Designing a minibinder against MntR

The target is the bacterial transcriptional regulator MntR.

Target sequence: MLSYTEENYLKALLQLTLEEGREEAGTNELAAYLGVKPATATAMLKKLREKELIEYERYGKITLRPAGRKSALEVLRKHRLWETFLYEKMEFTWDEVHEVAEQLEHIQSSKLVNKLDKFLGYPKFDPHGDPIPTAEGELKAIPRKTLSQIEVGESCVMVAVRDNSAPFLQYVVQLGLGINNKIKVLARQPYDAQLEIEVNGQKSTVSQKFAENIFVV

Starting minibinder: MSASLRKQRAAYRKVLIALKYSEAEREEKMAQYDERVEKAGGNLQELLIAYIEEYIERVERRSPDDDDEEEAAELELEQSVIAMHILASQ

Structure prediction before any mutation:
Amino acid sequence: MLSYTEENYLKALLQLTLEEGREEAGTNELAAYLGVKPATATAMLKKLREKELIEYERYGKITLRPAGRKSALEVLRKHRLWETFLYEKMEFTWDEVHEVAEQLEHIQSSKLVNKLDKFLGYPKFDPHGDPIPTAEGELKAIPRKTLSQIEVGESCVMVAVRDNSAPFLQYVVQLGLGINNKIKVLARQPYDAQLEIEVNGQKSTVSQKFAENIFVV
Amino acid sequence: MSASLRKQRAAYRKVLIALKYSEAEREEKMAQYDERVEKAGGNLQELLIAYIEEYIERVERRSPDDDDEEEAAELELEQSVIAMHILASQ
Repeated sequence: MLSYTEENYLKALLQLTLEEGREEAGTNELAAYLGVKPATATAMLKKLREKELIEYERYGKITLRPAGRKSALEVLRKHRLWETFLYEKMEFTWDEVHEVAEQLEHIQSSKLVNKLDKFLGYPKFDPHGDPIPTAEGELKAIPRKTLSQIEVGESCVMVAVRDNSAPFLQYVVQLGLGINNKIKVLARQPYDAQLEIEVNGQKSTVSQKFAENIFVV
Repeated sequence: MSASLRKQRAAYRKVLIALKYSEAEREEKMAQYDERVEKAGGNLQELLIAYIEEYIERVERRSPDDDDEEEAAELELEQSVIAMHILASQ
């Protein structure tokens, strides 16, 4: 049975490699992602290698082995199902669910998790618009445009966020943005690519970096 | 009883007050809560899992057209207790 820390590392490795479309992650990158010292990460990675969950190569490159990938997908599935439960049934907001789901994702009951999945109606996406891994361990990346890629004068619909941090999500809400909201791009500054947008009749100016974290269709 | 268990027990009592249970009803619910804690071996995660499972089962058996006020009250209590356990564990 894996510890909470071991599961957190495996999930982080999956997320780092999945989002960038690569097979490998670096040790320093992983340590930064998890908010731990590199030496701490190295010690855990040796344990995960001994359990045959990862390949830990020279120069600090890390690859998930099949067993490690399977474990990471199950932890991620639990995380996103718990976020969906908290959001839809327990009146948590989308900026509150991540921290709680980090605690709940380690519950070791396949029966409960499968009941949860069925109870929620086998959701395909979590409250942030992220795809939920299936019970069979399938997770398909769905390419989507970002708000930064929408032409001036065009409208789009927000479907997901890239940045799930509470400060970012609170700012999204402050701007009147949310999943399924329509966004009209009014202008783009030639100098720094800042966007002027309109949502529900309210005009706002957002940075290109912000717009890169909003997925649209 | 540990400090964590005492904290959770006190939070449960506050939930009952917020949901406007009478003093007699609260005494009965507190006794039932204590029995559930003992059955869970004092394990707060096991207790939370039990409440979540009961909540799910109650929602699944309840028809949208049902007007069973006792079932609706139990559902509201279970939802509140789940939220309480989650928030108090932080």

All structures here are computed rather than measured, as is every verdict on whether a mutation strengthens, weakens or preserves binding.

1. We begin with Y55F/I86V. On the binder's third helix, Y55 rests against target F85 and F119; on its fourth, I86 meets target F92 and V100. The mutant is a stronger predicted hit than the starting design and becomes the reference, our best design so far. F55 adds target K89 and M90, while V86 trades F92 for L104. Both may fit the largely nonpolar surface better, but their contributions cannot be separated.

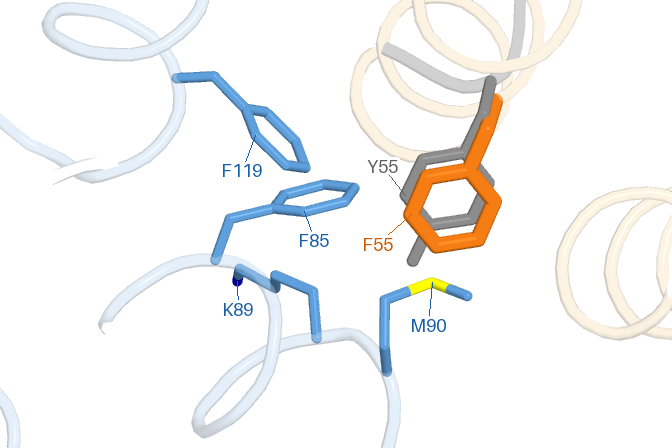
Y55F beside target F85, K89, M90 and F119, with the old side chain gray, the new one orange and target residues blue. Throughout, dashed lines are the polar contacts of just the one model drawn; the text follows the consensus of the predictions, so the two can differ.

2. In I52S/F55L/E57R, all three sites lie on helix 3: I52 touches target W82, F55 covers the patch around target F85, and E57 forms a salt bridge with target K115. This mutant should bind far less avidly than the reference. It cannot be placed reliably on the target. Plausibly, it gives up too much hydrophobic surface while setting a positive charge against a lysine.

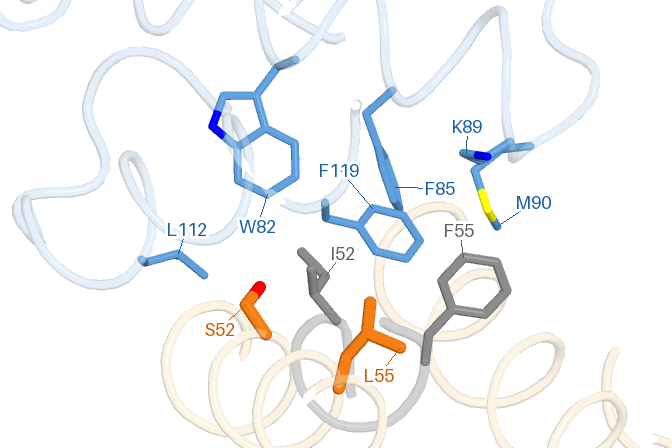
F55L and I52S with target W82, F85, M90, L112 and F119.

3. Next is E35R/I52V/Q79K. Binder E35, on helix 2, has no lasting target contact; I52 touches target W82; Q79, on helix 4, meets target M90 and hydrogen-bonds to the K89 backbone. The predicted hold tightens, making this the new reference. R35 stays out of contact, V52 reaches target W82, F85 and L112, and K79 keeps M90 while forming a salt bridge with target E91. Binder A83 also gains target F92. Better seating and the new charge pair may both help.

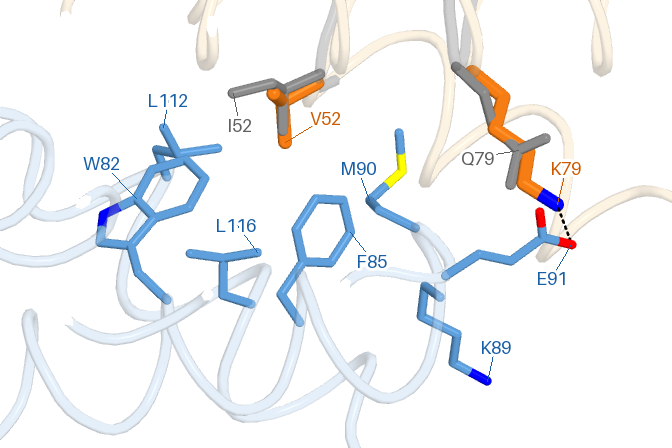
I52V and Q79K with target W82, F85, M90, E91 and L112.

4. K79S/I82V alters two binder residues that lean on target M90, with K79 also pairing with target E91. The mutations render the modelled binder less sticky than the reference. S79 only grazes M90 and loses the salt bridge, a likely cost. V82 adds target F85 and binder V86 gains target L86, but binder A83 and V86 both lose target F92.

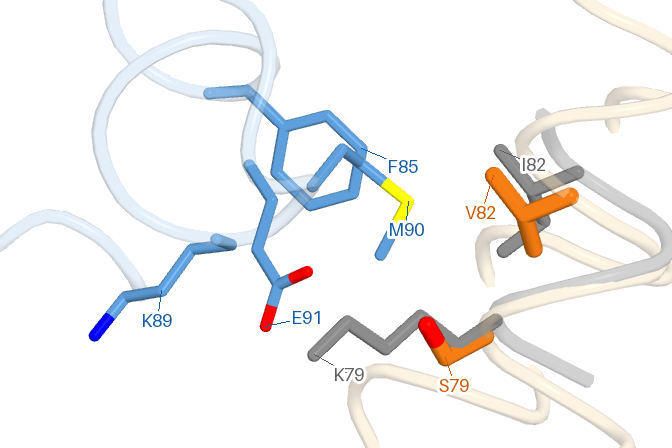
K79S and I82V with target F85, K89, M90 and E91.

5. V59L/Q90M changes binder V59, which lies against target F119, and the binder's terminal Q90, beside target E99. The interface is expected to become much weaker than the reference's. L59 keeps F119, and M90 adds target V100. However, binder F55, I56 and A83 lose target F119, K115 and F92 respectively, suggesting that the new side chains unsettle their surroundings.

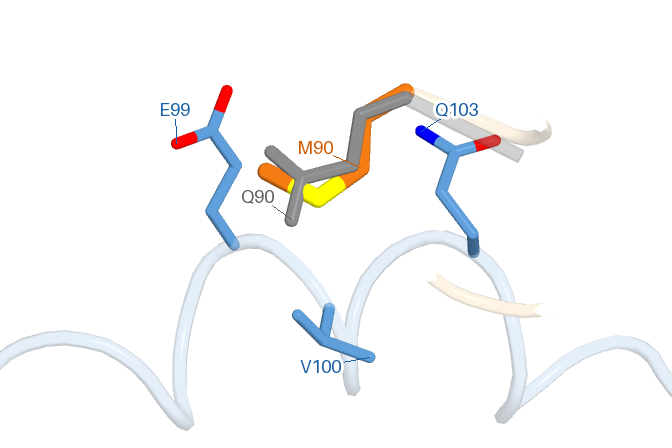
Q90M with target E99, V100 and Q103.

6. Consider L48K/E57D. Binder L48, on helix 3, brushes target L104 and I107, and E57 pairs with target K115. The mutant is a weaker predicted hit than the reference. D57 keeps the salt bridge, but K48 makes no lasting contact, and binder V52, F55 and A83 lose target F85, M90 and F92 respectively. A charge beside a nonpolar patch may be the problem.

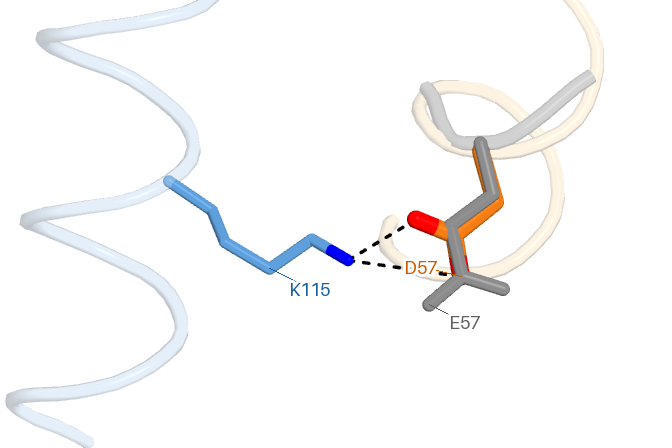
E57D with target K115.

7. In F55Y/E60R, both original binder residues touch target F119, and F55 also meets F85 and M90. The mutant should bind much less avidly than the reference. Y55 keeps these partners, but R60 sits near target K118. Binder I56 and E57 lose target K115, and A83 loses target F92. Repulsion between the two positive charges is a plausible cause.

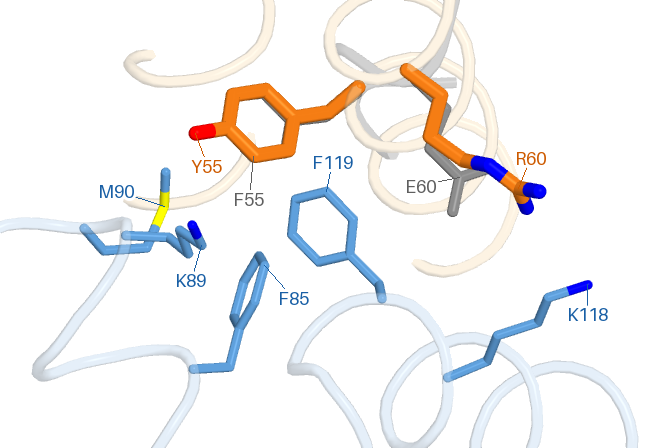
F55Y and E60R with target F85, M90, K118 and F119.

8. Q45H/E53I/V59A spans helix 3. Q45 hydrogen-bonds to target Y4 and touches I107, E53 skims target K111, L112 and K115, and V59 meets target F119. The predicted hold is neither tighter nor looser, so the reference stays. H45 keeps only I107, I53 lies along both lysines, and A59 still reaches F119. Extra packing may offset the lost hydrogen bond.

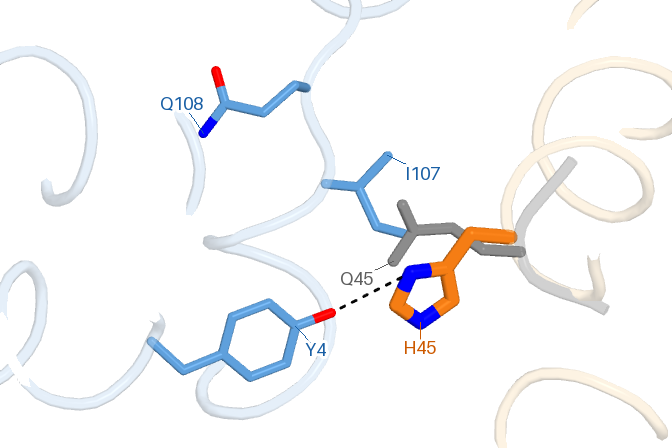
Q45H with target Y4, I107 and Q108.

9. Q45F/L48H/K79H replaces the binder's hydrogen-bond partner for target Y4, its light contact with target L104 and I107, and its salt bridge to target E91. The modelled binder is far less sticky than the reference. No dependable bound arrangement emerges. Phenylalanine cannot make that hydrogen bond and histidine is mostly uncharged, so two polar anchors may vanish together.

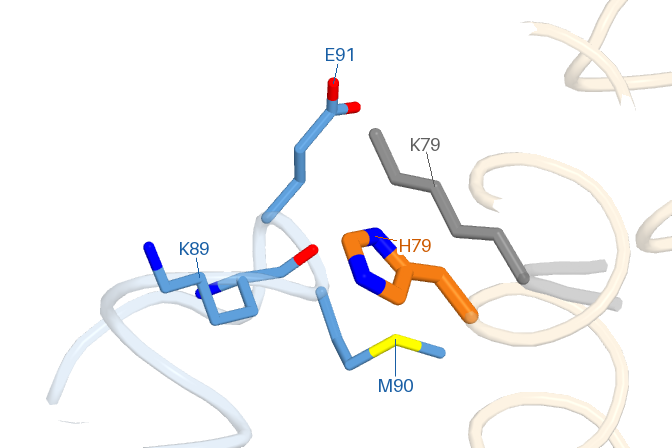
K79H with target K89, M90 and E91.

10. K79R/V86M acts on helix 4, where K79 engages target M90 and E91, and V86 sits among target F92, V100 and L104. The interface is expected to weaken relative to the reference. R79 touches both partners and hydrogen-bonds to the target K89 backbone, but makes no salt bridge. M86 adds target L86. The lost charge pair may outweigh the added contacts.

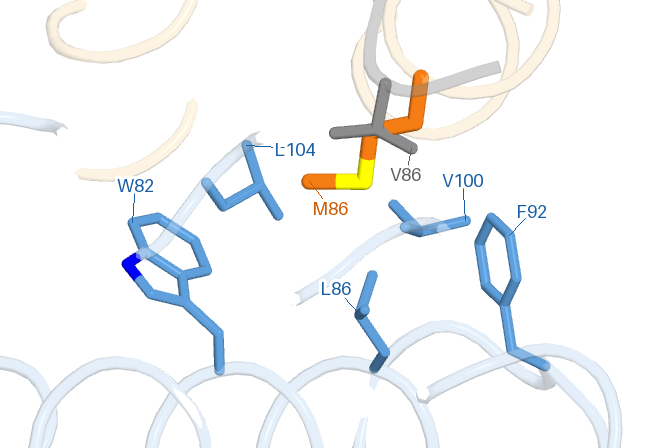
V86M with target W82, L86, F92, V100 and L104.

11. Now take L48M/E57F/E60D. Binder L48 brushes target L104 and I107, E57 pairs with target K115, and E60 rests on target F119. This is a weaker predicted hit than the reference. M48 remains marginal, F57 finds no stable partner, and D60 hardly reaches F119. Binder V52, F55 and I56 lose target L112, M90 and K115 respectively. Removing the salt bridge probably contributes.

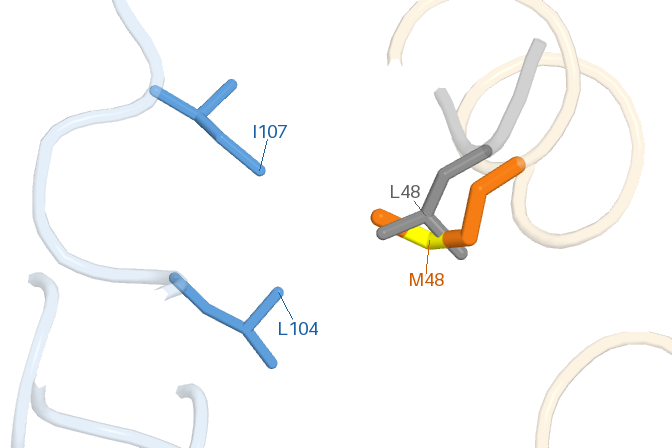
L48M with target L104 and I107.

12. Q45I/Q90W replaces two binder glutamines: Q45 contacts target Y4 and I107, and Q90 contacts target E99. The mutant should bind far less avidly than the reference. I45 keeps only I107, while W90 lies against target Q103 and L104. Since H45 also lost Y4 without a net penalty, the bulky tryptophan is a suspect, though it is not tested alone.

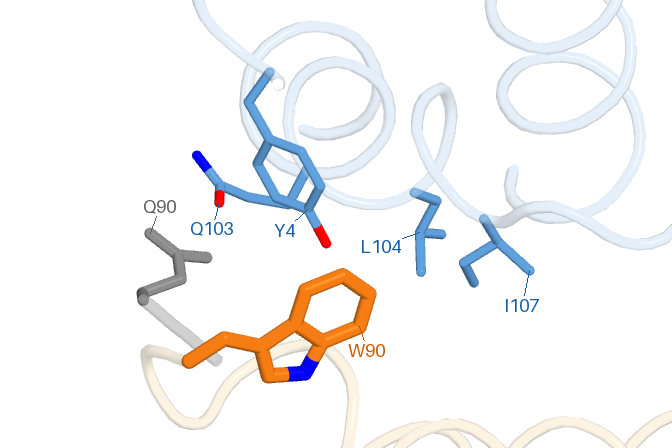
Q90W with target Y4, Q103, L104 and I107, the old binder laid onto the new pose.

13. In F55Y/E57D/M84A, binder F55 starts against target F85, M90 and F119, E57 pairs with target K115, and M84, on helix 4, has no lasting target contact. The predicted hold tightens, and this becomes the reference. Y55 and D57 keep their partners, A84 stays out of contact, and binder E53 gains target K115. These contacts explain little of the gain. Y55 and D57 each appeared in a losing mutant, so accompanying mutations evidently matter.

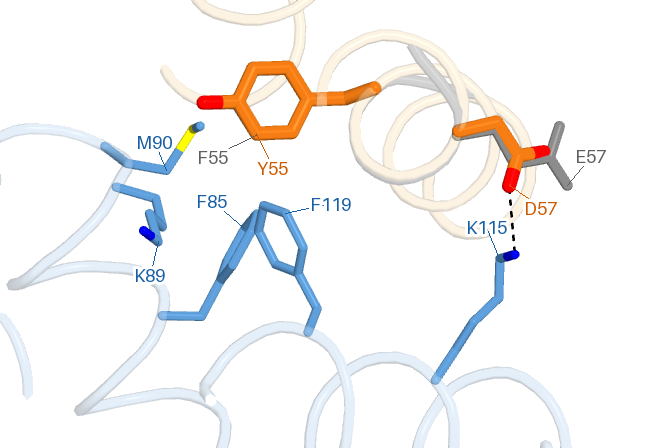
F55Y and E57D with target F85, M90, K115 and F119.

14. A83P/L87F changes two helix 4 residues that both touch target F92. It renders the modelled binder much less sticky than the reference. The binding geometry becomes uncertain. Proline lacks the backbone hydrogen a helix needs and may distort this one, while the larger F87 may crowd F92.

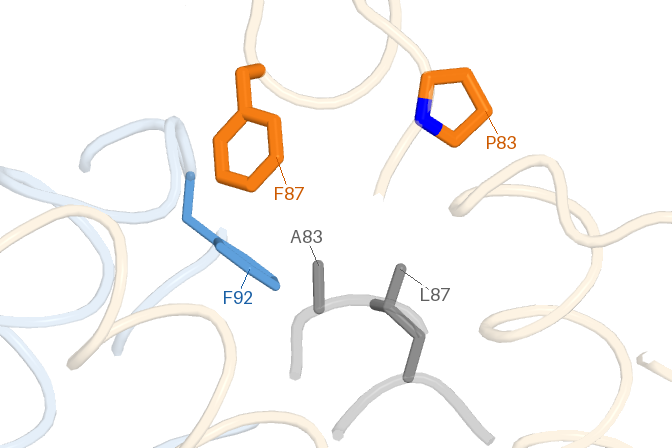
A83P and L87F with target F92, the mutant laid onto the earlier design's pose.

15. V59P/E60L changes two helix 3 residues that both touch target F119. The interface is expected to become far weaker than the reference's. Neither new residue holds a contact, binder E53 loses target K115, and K79 no longer lies against target E91. Since alanine at 59 still reached F119, backbone disruption by proline seems likelier than a lack of bulk.

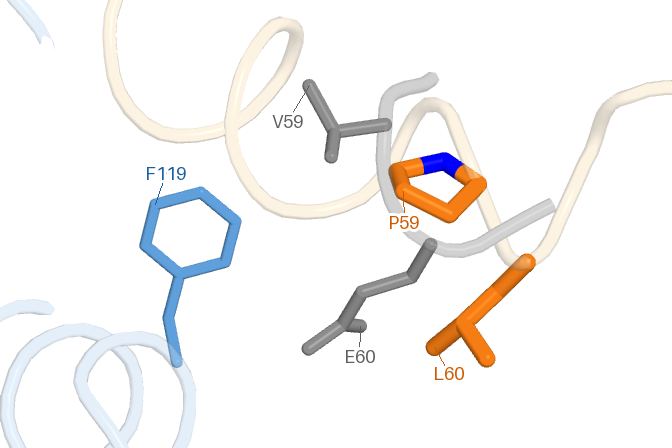
V59P and E60L with target F119.

16. Consider I49L/Y55F/I56V on helix 3. I49 meets target I107 and L112; Y55 meets target F85, M90 and F119; I56 meets target K115, L116 and F119. The mutant is a much weaker predicted hit than the reference. L49 keeps its partners, F55 adds target K89, and binder E53 gains salt bridges to target K111 and K115. V56, however, retains only F119, suggesting that isoleucine's extra reach matters.

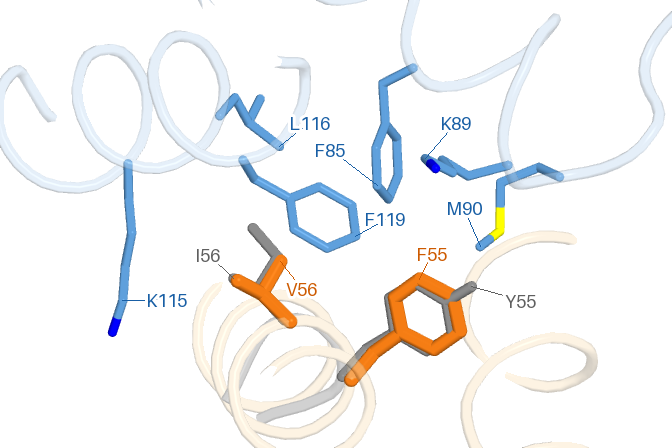
Y55F and I56V with target F85, M90, K115, L116 and F119.

17. In L48F/E53N/E60S, binder L48 initially skims target L104 and I107, E53 touches target K115, and E60 touches target F119. The mutant should bind about as avidly as the reference, which stays. F48 settles against target W82, L104 and I107, and N53 hydrogen-bonds to K115. S60 only grazes F119, and binder V52 loses target F85, so gains and losses may cancel.

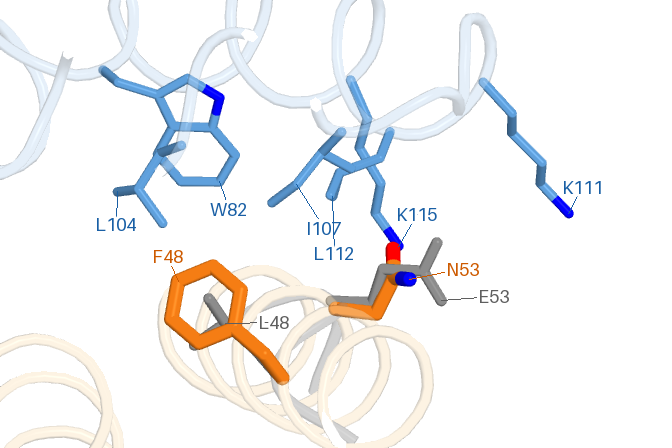
L48F and E53N with target W82, L104, I107 and K115.

18. I49S/E53D/V86E changes binder I49, against target I107 and L112; E53, against target K115; and V86, against target V100 and L104. The predicted hold is far looser than the reference's. No trustworthy complex results. Serine probably leaves one nonpolar patch uncovered, while glutamate would force a charge into another.

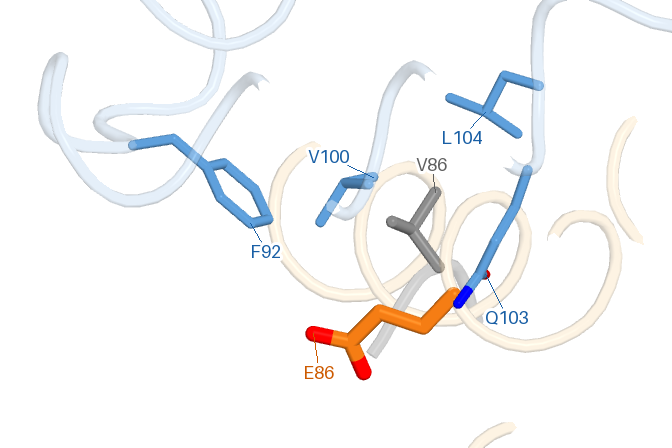
V86E with target F92, V100, Q103 and L104, the mutant laid onto the earlier design's pose.

The best design is mutant 13, which has a confidently modelled interface and far stronger predicted binding than the start. It carries E35R/I52V/E57D/Q79K/M84A/I86V, with position 55 back to tyrosine.

Final sequence: MSASLRKQRAAYRKVLIALKYSEAEREEKMAQYDRRVEKAGGNLQELLIAYVEEYIDRVERRSPDDDDEEEAAELELEKSVIAAHVLASQ

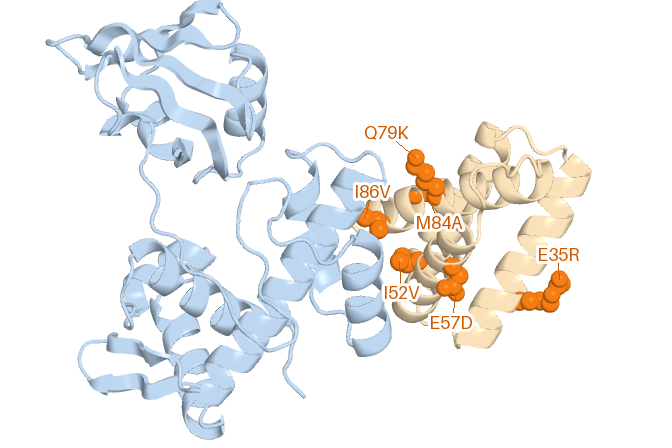
The whole final complex, with the target pale blue, the binder pale orange and side chains that differ from the start as orange spheres.

What does MntR want? The predictions, all from combined mutations, favor a hydrophobic face on two intact helices. On binder helix 3, I49 covers target I107 and L112, V52 fits against target W82, F85 and L112, an aromatic residue at 55 spans target F85, M90 and F119, and I56 reaches target L116, with a small nonpolar residue at 59 beside F119. On helix 4, I82 meets target M90, A83 and L87 meet target F92, and a compact V86 meets target V100 and L104.

Around this core, the predictions favor an acid at binder 57 for target K115, lysine at 79 for target E91, and glutamine at 45 and 90, though histidine can be tolerated at 45. They disfavor proline in either helix, polar or charged residues at 48, 49, 52 and 86, a positive charge at 57 or 60, and large hydrophobic residues at 90.